Designing a nanobody against a Saccharothrix carrier domain

A tryptophan, the only one in the target, sits beside a histidine in a loop between helices. The target is a carrier domain-containing protein from Saccharothrix, possibly just one domain of it, and our binder is a nanobody of 122 residues. Every structure here, and every gain, loss or lack of change in binding, is computed rather than measured.

Target sequence: MSSAKAVVGSILTGEFRIRPEDMKPGATLADLNIDSLTVVELIEAVGQELGVRISEHEVTQWHTIPDLVATVEAKLAQRSAEPGR

Starting nanobody: QVQLQESGGGLVQPGGSLRLSCSASGSISRIYTMGWYRQALGKQRELVANIDDDGDAYYIDSVKGRFTISRDNAKNMVYLQMNSLKPEDTAVYFCNAFVFLADDRGTAILYWGQGTQVTVSS

A model of the two together, with the target as the first chain:
């Protein structure tokens, strides 16, 4: 099972080249120099990898990485709870 | 709807202390992260401290050892004890909270308070 935490971490360190040592507990995306435009790119990449839609108003530069992971987990749970018709 | 309200700001001399409080009310299922931010005149808003629902706290370097963040999960309150205040700490202080709403959809939104002024001046 690919966890939201693992996917988010992989995208941050890989595609966005954030150093693992800079990903301190409690740091916000803004603290990692991820501005509002980069947040849009980040949620697009995460959404594409996990098959969920994350809108611009759900994640801001003031989120911590755990906040982002929690948002993604909620989206995954929502997707699994909506059976197809 | 969720509302955050700060209190405890004021005028204090250098070296003094203040304790800020923030309450969250409304349709709340759970609050994940709560935090304090500040914005000095002419500057951008910056993180001061935050604390997760397990009580793990994070501080920026300029306030470590002087400020303590804490929370009361039963009351949906977050506090900032500010000791050894300096003129450089003068700012409007805002609380925020990452809130999972009490709804059927698992909605989570980052809410902000309206701010409380802290002025450190002789």
């Amino acid at each position: 099972m690919s966890s939201a935490k693992a996917v988010v971490g992989s995208i941050l360190t890989g595609e966005f080249r954030i150093r693992p040592e800079d990903m301190k507990p409690g740091a916000t995306l803004a603290d990692l120099n991820i501005d509002s435009l980069t947040v849009v790119e980040l949620i697009e990449a995460v959404g594409q990898e996990l098959g969920v839609r994350i809108s611009e108003h759900e994640v801001t530069q003031w989120h911590t990485i755990p906040d982002l992971v929690a948002t993604v987990e909620a989206k995954l749970a929502q997707r699994s709870a909506e059976p197809g018709r | 709807q969720v509302q955050l309200q700060e209190s405890g700001g004021g005028l204090v001399q250098p070296g003094g202390s203040l304790r800020l409080s923030c309450s969250a009310s409304g349709s709340i299922s759970r609050i994940y992260t709560m935090g304090w931010y500040r914005q000095a005149l002419g500057k951008q808003r910056e993180l001061v401290a935050n604390i997760d629902d397990d009580g793990d706290a994070y501080y920026i370097d300029s306030v470590k050892g002087r400020f303590t963040i804490s929370r009361d999960n039963a009351k949906n309150m977050v506090y900032l004890q500010m000791n050894s205040l300096k003129p450089e700490d003068t700012a409007v202080y805002f609380c925020n909270a990452f809130v999972f709403l009490a709804d059927d959809r698992g909605t989570a939104i980052l809410y902000w308070g309206q701010g409380t002024q802290v002025t450190v001046s002789s």

Residues are numbered sequentially along each chain, without an antibody numbering scheme. All mutations are in the binder, and each mutant is compared with the parent sequence, meaning the best design so far. The starting nanobody cannot be placed on the target with confidence.

Problem: If the binder carries the mutation tyrosine 58 to lysine, in CDR2, does its binding get stronger?

Solution: No, it is predicted to weaken. A flat aromatic ring gives way to a flexible, charged chain, but neither version docks reliably, so contacts cannot explain the loss. We keep Tyr58.

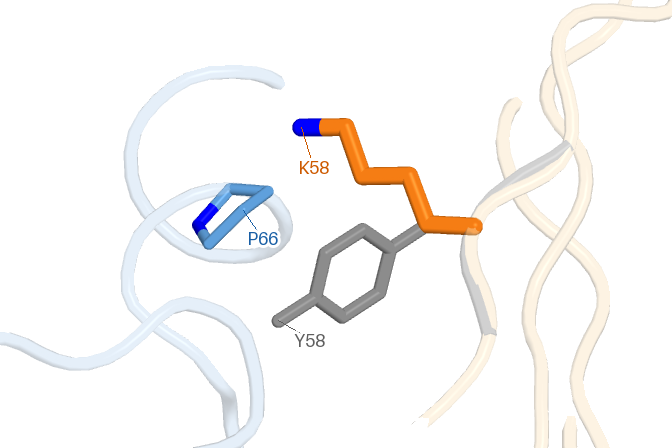
Tyrosine 58 to lysine near target Pro66, with the old binder laid onto the new pose; in the close-ups, old side chains are gray, new ones orange and target residues blue. Each close-up shows one of several predicted models, with close polar atoms joined by dashes; the text follows the consensus of the predictions, so the two can differ.

Problem: Is phenylalanine 100 to leucine, in CDR3, worth synthesizing for tighter binding?

Solution: Probably not, as predicted binding looks unchanged. The smaller hydrophobic side chain finds no consistent partner on the target, and the parent sequence offers no dependable pose for comparison. Phe100 stays.

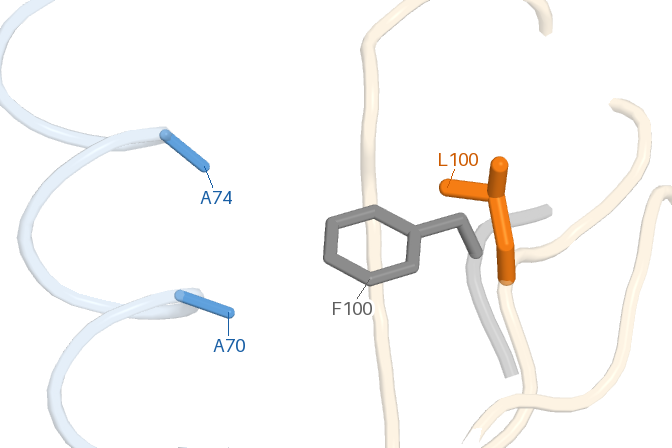
Phenylalanine 100 to leucine, with target Ala70 and Ala74.

Problem: Do threonine 33 to serine in CDR1 and glycine 106 to lysine in CDR3 together help or harm binding?

Solution: They are predicted to harm it. One removes a methyl group, and the other adds a long, positive side chain. With the placement uncertain before and after, we cannot assign the loss to either, and we keep neither.

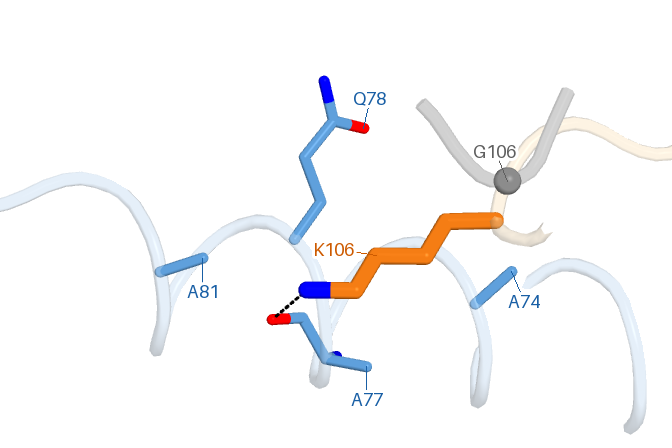
Glycine 106 to lysine, with target Ala74, Ala77, Gln78 and Ala81.

Problem: How do tyrosine 32 to glutamate and threonine 33 to proline, both in CDR1, affect the bound state?

Solution: The modelled bound state is destabilised. The loop trades a ring for a negative charge, and a hydroxyl for a backbone constraint. Either could be costly, but there is no trustworthy pose to consult. Both are dropped.

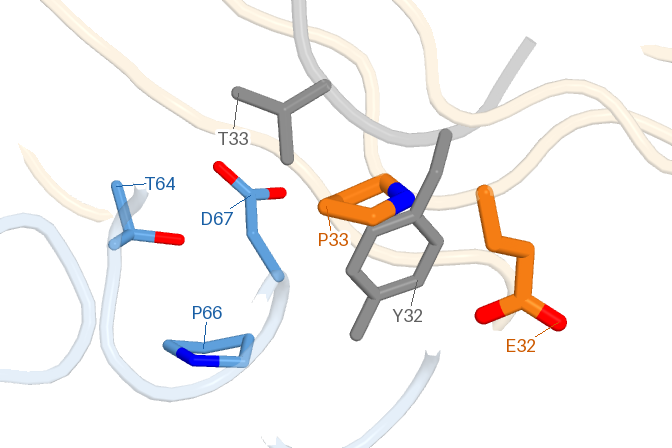
Tyrosine 32 to glutamate and threonine 33 to proline, with target Thr64, Pro66 and Asp67.

Problem: What does arginine 105 to proline, in CDR3, do to affinity?

Solution: It raises predicted affinity. The nanobody now settles into a definite pose, with Pro105 just grazing the target's Gln78. So faint a contact hardly explains the gain. Shedding a long, positive side chain near the helix that carries the target's Lys75 may be what matters. This mutant becomes the parent sequence.

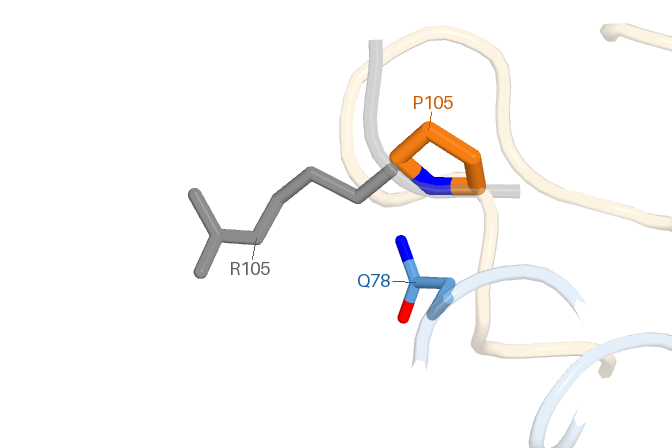
Arginine 105 to proline, with target Gln78.

Problem: With Pro105 in place, does phenylalanine 100 to leucine strengthen binding?

Solution: No, computed binding stays about the same. Phe100 lies against the target's Ala70 and Ala74, whereas leucine only brushes Ala74. Losing that packing costs little, which suggests that the ring is not an anchor. The parent sequence is unchanged.

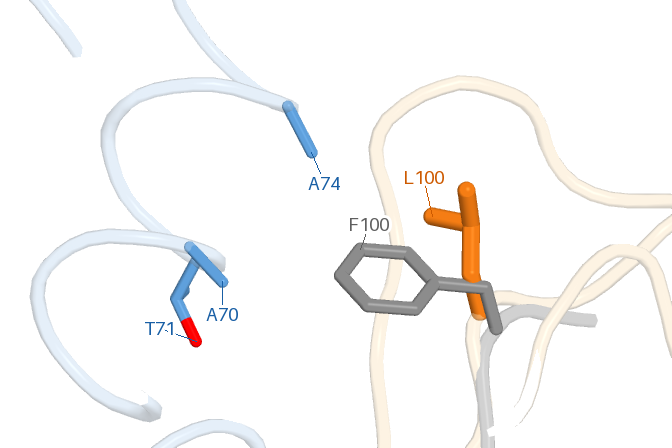
Phenylalanine 100 to leucine, with target Ala70, Thr71 and Ala74.

Problem: Is leucine 110 to phenylalanine, in CDR3, worth making?

Solution: No, this mutant is predicted to bind worse. Leu110 nestles against the target's Trp62 and His63, and with phenylalanine the pose becomes uncertain. Such ring-bearing neighbours might be expected to welcome another ring, so perhaps the larger side chain fits poorly within this particular version of CDR3. Leu110 stays.

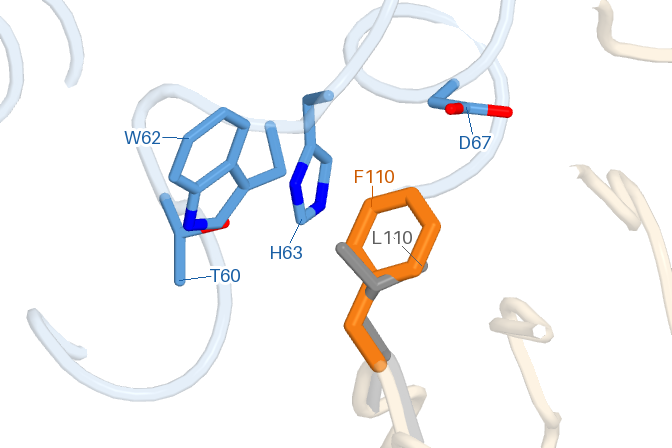
Leucine 110 to phenylalanine, with target Thr60, Trp62, His63 and Asp67.

Problem: Plainly put, does phenylalanine 98 to leucine, in CDR3, help or harm?

Solution: It helps predicted binding greatly. Both side chains rest against the target's His63 and Asp67, but in the mutant the binder's Ile109 also gains contact with the target's His57. A reasonable inference is that leucine supplies enough nonpolar surface with less bulk, letting the loop seat better. We carry Leu98 forward.

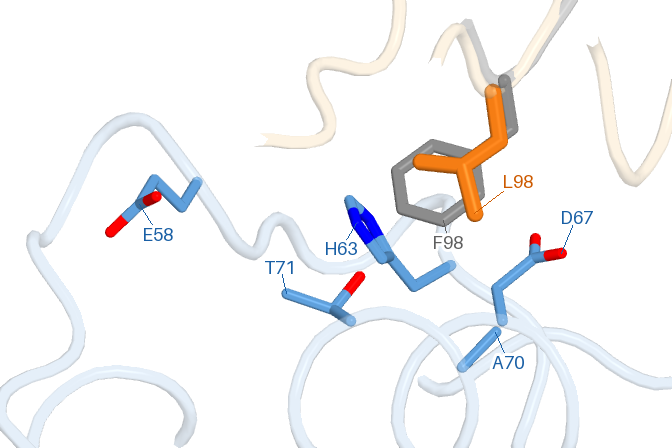
Phenylalanine 98 to leucine, with target Glu58, His63, Asp67, Ala70 and Thr71.

Problem: What is the impact of isoleucine 109 to glycine, in CDR3, on the bound state?

Solution: The modelled bound state is strongly destabilised. Ile109 presses against the target's His57 and Glu58, and glycine keeps no lasting contact. The binder's Thr33 picks up the target's Asp67, without making good the loss. Even polar residues offer ring faces and methylene groups to cover, and isoleucine probably does that job. We retain it.

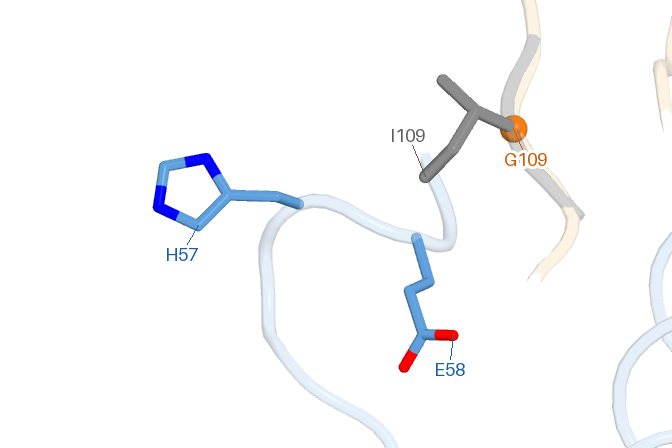
Isoleucine 109 to glycine, with target His57 and Glu58.

Problem: What does tyrosine 58 to phenylalanine do to affinity?

Solution: It leaves predicted affinity about where it is. Either ring lies on the target's Gly26, where the lack of a side chain allows close approach to the backbone. The hydroxyl seems dispensable, while the earlier lysine result hints that the ring is useful. Tyr58 remains.

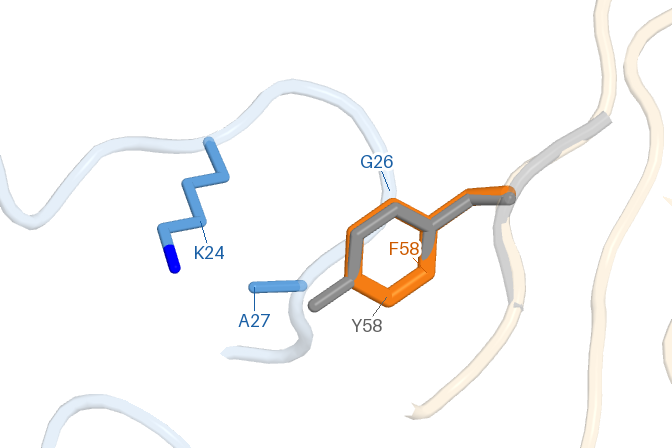
Tyrosine 58 to phenylalanine, with target Lys24, Gly26 and Ala27.

Problem: If the binder carries isoleucine 109 to histidine, does it bind more strongly?

Solution: No, predicted binding weakens sharply. Where isoleucine covers the target's His57 and Glu58, histidine only skims His57. Binder Thr33 again meets target Asp67, and again this does not compensate. Size alone seems insufficient here, with a flat, polar ring a poor substitute for a branched hydrocarbon. Ile109 stays.

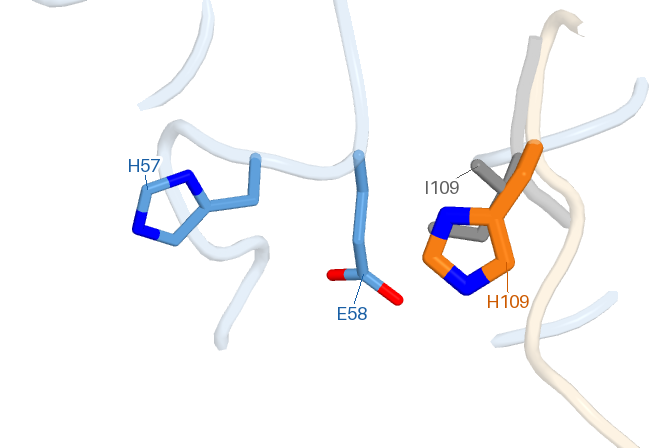
Isoleucine 109 to histidine, with target His57 and Glu58.

Problem: Is leucine 98 to tyrosine worth synthesizing?

Solution: No, it is expected to bind far worse. Leucine sits against the target's His63 and Asp67, while the tyrosine mutant has no reliable placement at all. Tyrosine restores the bulk of the original phenylalanine and adds a hydroxyl, probably too much for this space. We keep Leu98.

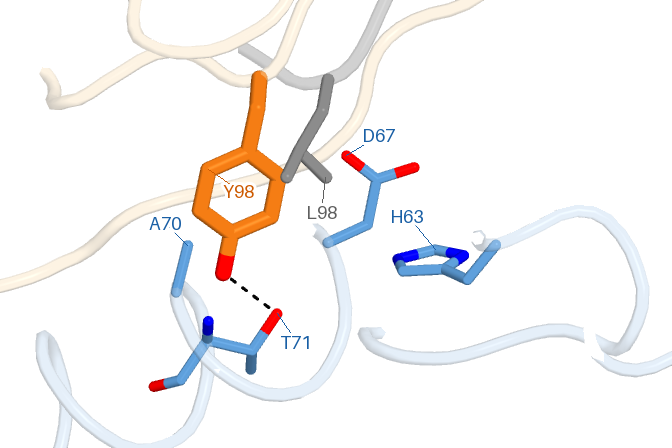
Leucine 98 to tyrosine, with target His63, Asp67, Ala70 and Thr71.

Problem: Do phenylalanine 100 to leucine and leucine 110 to phenylalanine, made together, help or harm?

Solution: They help, by prediction. Phe110 keeps the contacts with the target's Trp62 and His63 and extends to Asp67. Leu100 gives up the packing on the target's Ala70 and only brushes Ala74. Elsewhere, binder Leu47 meets target Gly26, and binder Pro105 settles against target Gln78. In exchange, binder Tyr32 leaves target Pro66 and Asp67, and binder Asn50 loses its hydrogen bond to the Gly26 backbone.

Neither mutation helped alone, but those mutants still had Phe98. Leucine at 98, at 100 or at both may make room for a ring at 110, and we cannot separate these possibilities. Both mutations enter the parent sequence.

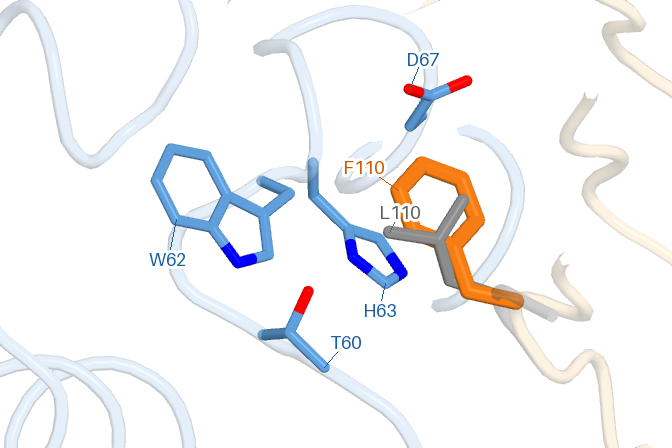
Leucine 110 to phenylalanine, with target Thr60, Trp62, His63 and Asp67.

Problem: How does isoleucine 109 to leucine affect the bound state?

Solution: The modelled bound state is essentially unaltered. Leucine covers the target's His57 and Glu58 just as isoleucine does. The two are isomers, and the position of the branch appears to matter little. We stay with Ile109.

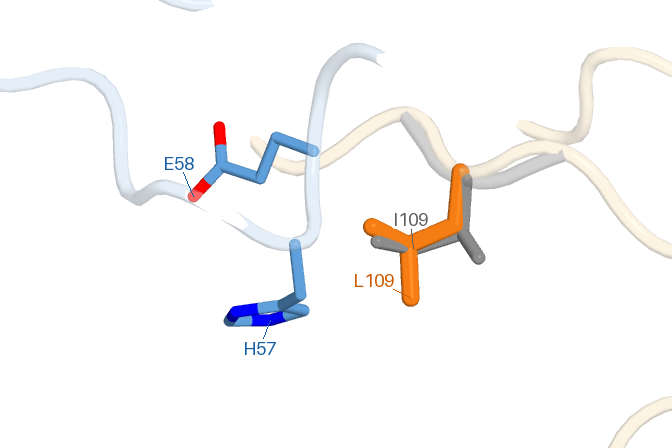
Isoleucine 109 to leucine, with target His57 and Glu58.

Problem: What does leucine 98 to serine do to affinity?

Solution: It greatly reduces predicted affinity. Leu98 now lies against the target's Asp67, and with serine the docking becomes unreliable. Although serine could in principle hydrogen bond to aspartate, it probably leaves a gap. Taken with phenylalanine and tyrosine, this points to a need for a medium-sized, nonpolar side chain. Leu98 is retained.

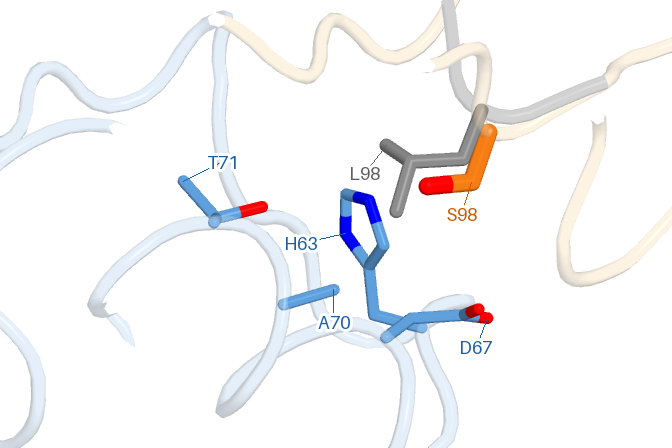
Leucine 98 to serine, with target His63, Asp67, Ala70 and Thr71.

Problem: Does isoleucine 109 to valine make binding stronger?

Solution: No, computed binding stays about the same. The shorter valine keeps the target's Glu58 but loses His57, while the backbone of binder Ala108 gains a hydrogen bond to target Thr71. These changes may offset each other. The parent sequence keeps Ile109.

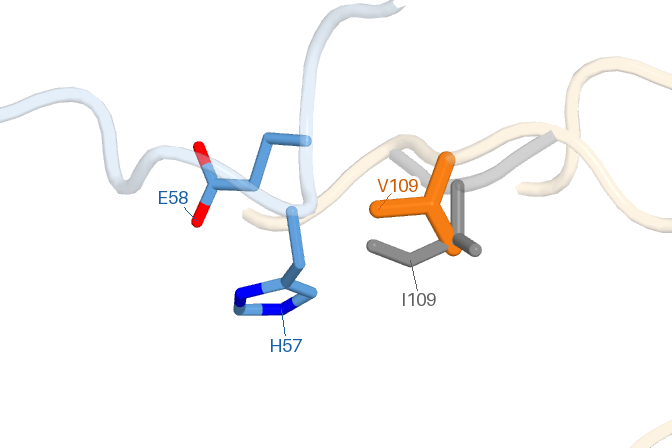
Isoleucine 109 to valine, with target His57 and Glu58.

Problem: Is proline 105 to glutamine worth making?

Solution: Probably not, since predicted binding looks unchanged. Proline rests on the target's Gln78, and glutamine lightly touches Lys75 and Gln78. If a flexible, neutral residue does as well, the earlier gain likely owes more to removing arginine than to proline's rigidity. Pro105 stays.

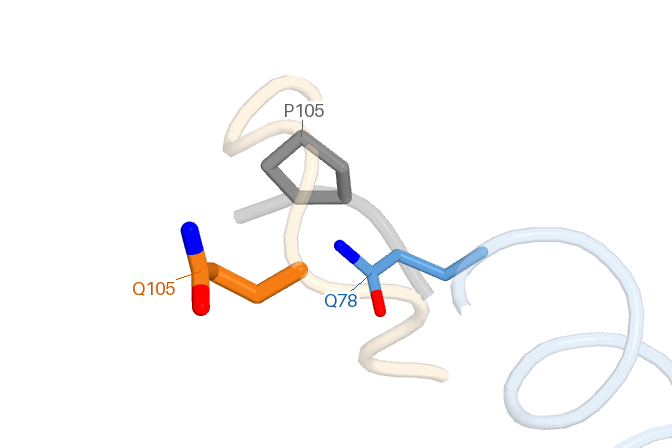
Proline 105 to glutamine, with target Gln78.

Problem: Do asparagine 50 to aspartate in CDR2 and glycine 106 to isoleucine in CDR3 help or harm as a pair?

Solution: They are predicted to harm binding severely. In the parent sequence, Asn50 grazes the target's Thr64, and Gly106 lies close to its Glu58, Ala74, Lys75 and Gln78. The mutant has no dependable pose. Isoleucine may crowd the helix, or aspartate may bring an unpaired charge into the interface, and we cannot tell which. Neither is kept.

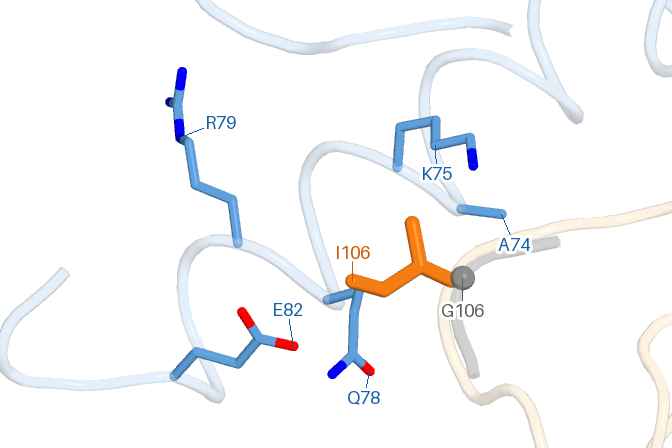
Glycine 106 to isoleucine, with the mutant laid onto the earlier design's pose and target Ala74, Lys75, Gln78, Arg79 and Glu82 drawn.

The best design overall carries phenylalanine 98 to leucine, phenylalanine 100 to leucine, arginine 105 to proline and leucine 110 to phenylalanine. It has a confidently modelled interface and far better predicted binding than the starting nanobody.

Final nanobody: QVQLQESGGGLVQPGGSLRLSCSASGSISRIYTMGWYRQALGKQRELVANIDDDGDAYYIDSVKGRFTISRDNAKNMVYLQMNSLKPEDTAVYFCNALVLLADDPGTAIFYWGQGTQVTVSS

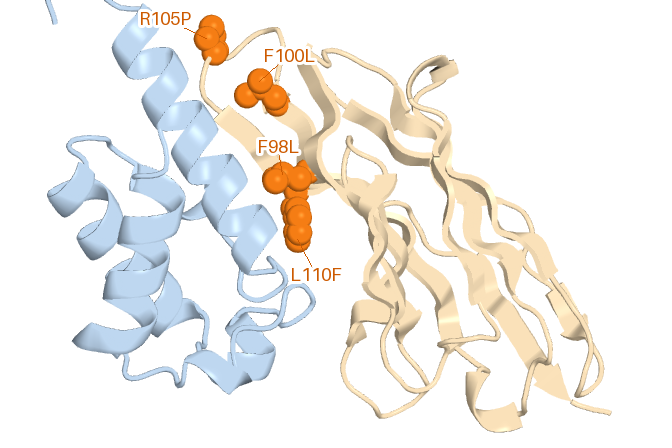
The whole final complex, with the target in pale blue, the binder in pale orange and the side chains that differ from the start as orange spheres.

What, then, does this target want? The predictions favor surrounding its Trp62, here with the binder's Phe110 and the framework residues Tyr37, Arg45 and Trp112, with Tyr37 also hydrogen bonding to the Trp62 backbone. At the target's Gly26 they favor a ring at binder position 58, joined by Leu47. Binder Thr33 hydrogen bonds to target Asp67, and binder Tyr32 and Thr107 lie against target Ala70 and Glu58 respectively, though none of these three is tested alone.

The clearest predicted preferences lie in CDR3. Position 98 needs leucine against the target's Asp67, with phenylalanine, tyrosine and serine all much poorer. Position 109 needs a branched aliphatic side chain at the target's His57 and Glu58, so isoleucine, leucine and valine serve, while glycine and histidine should be avoided. Phenylalanine at 110 is favored only in the company of Leu98 and Leu100. Position 105 does better with neutral proline or glutamine than with arginine, and Gly106 is prudently left alone, although its replacements appear only in double mutants. Above all, the predictions favor well-fitted nonpolar side chains against this largely polar surface, each sized to suit its neighbours in the loop.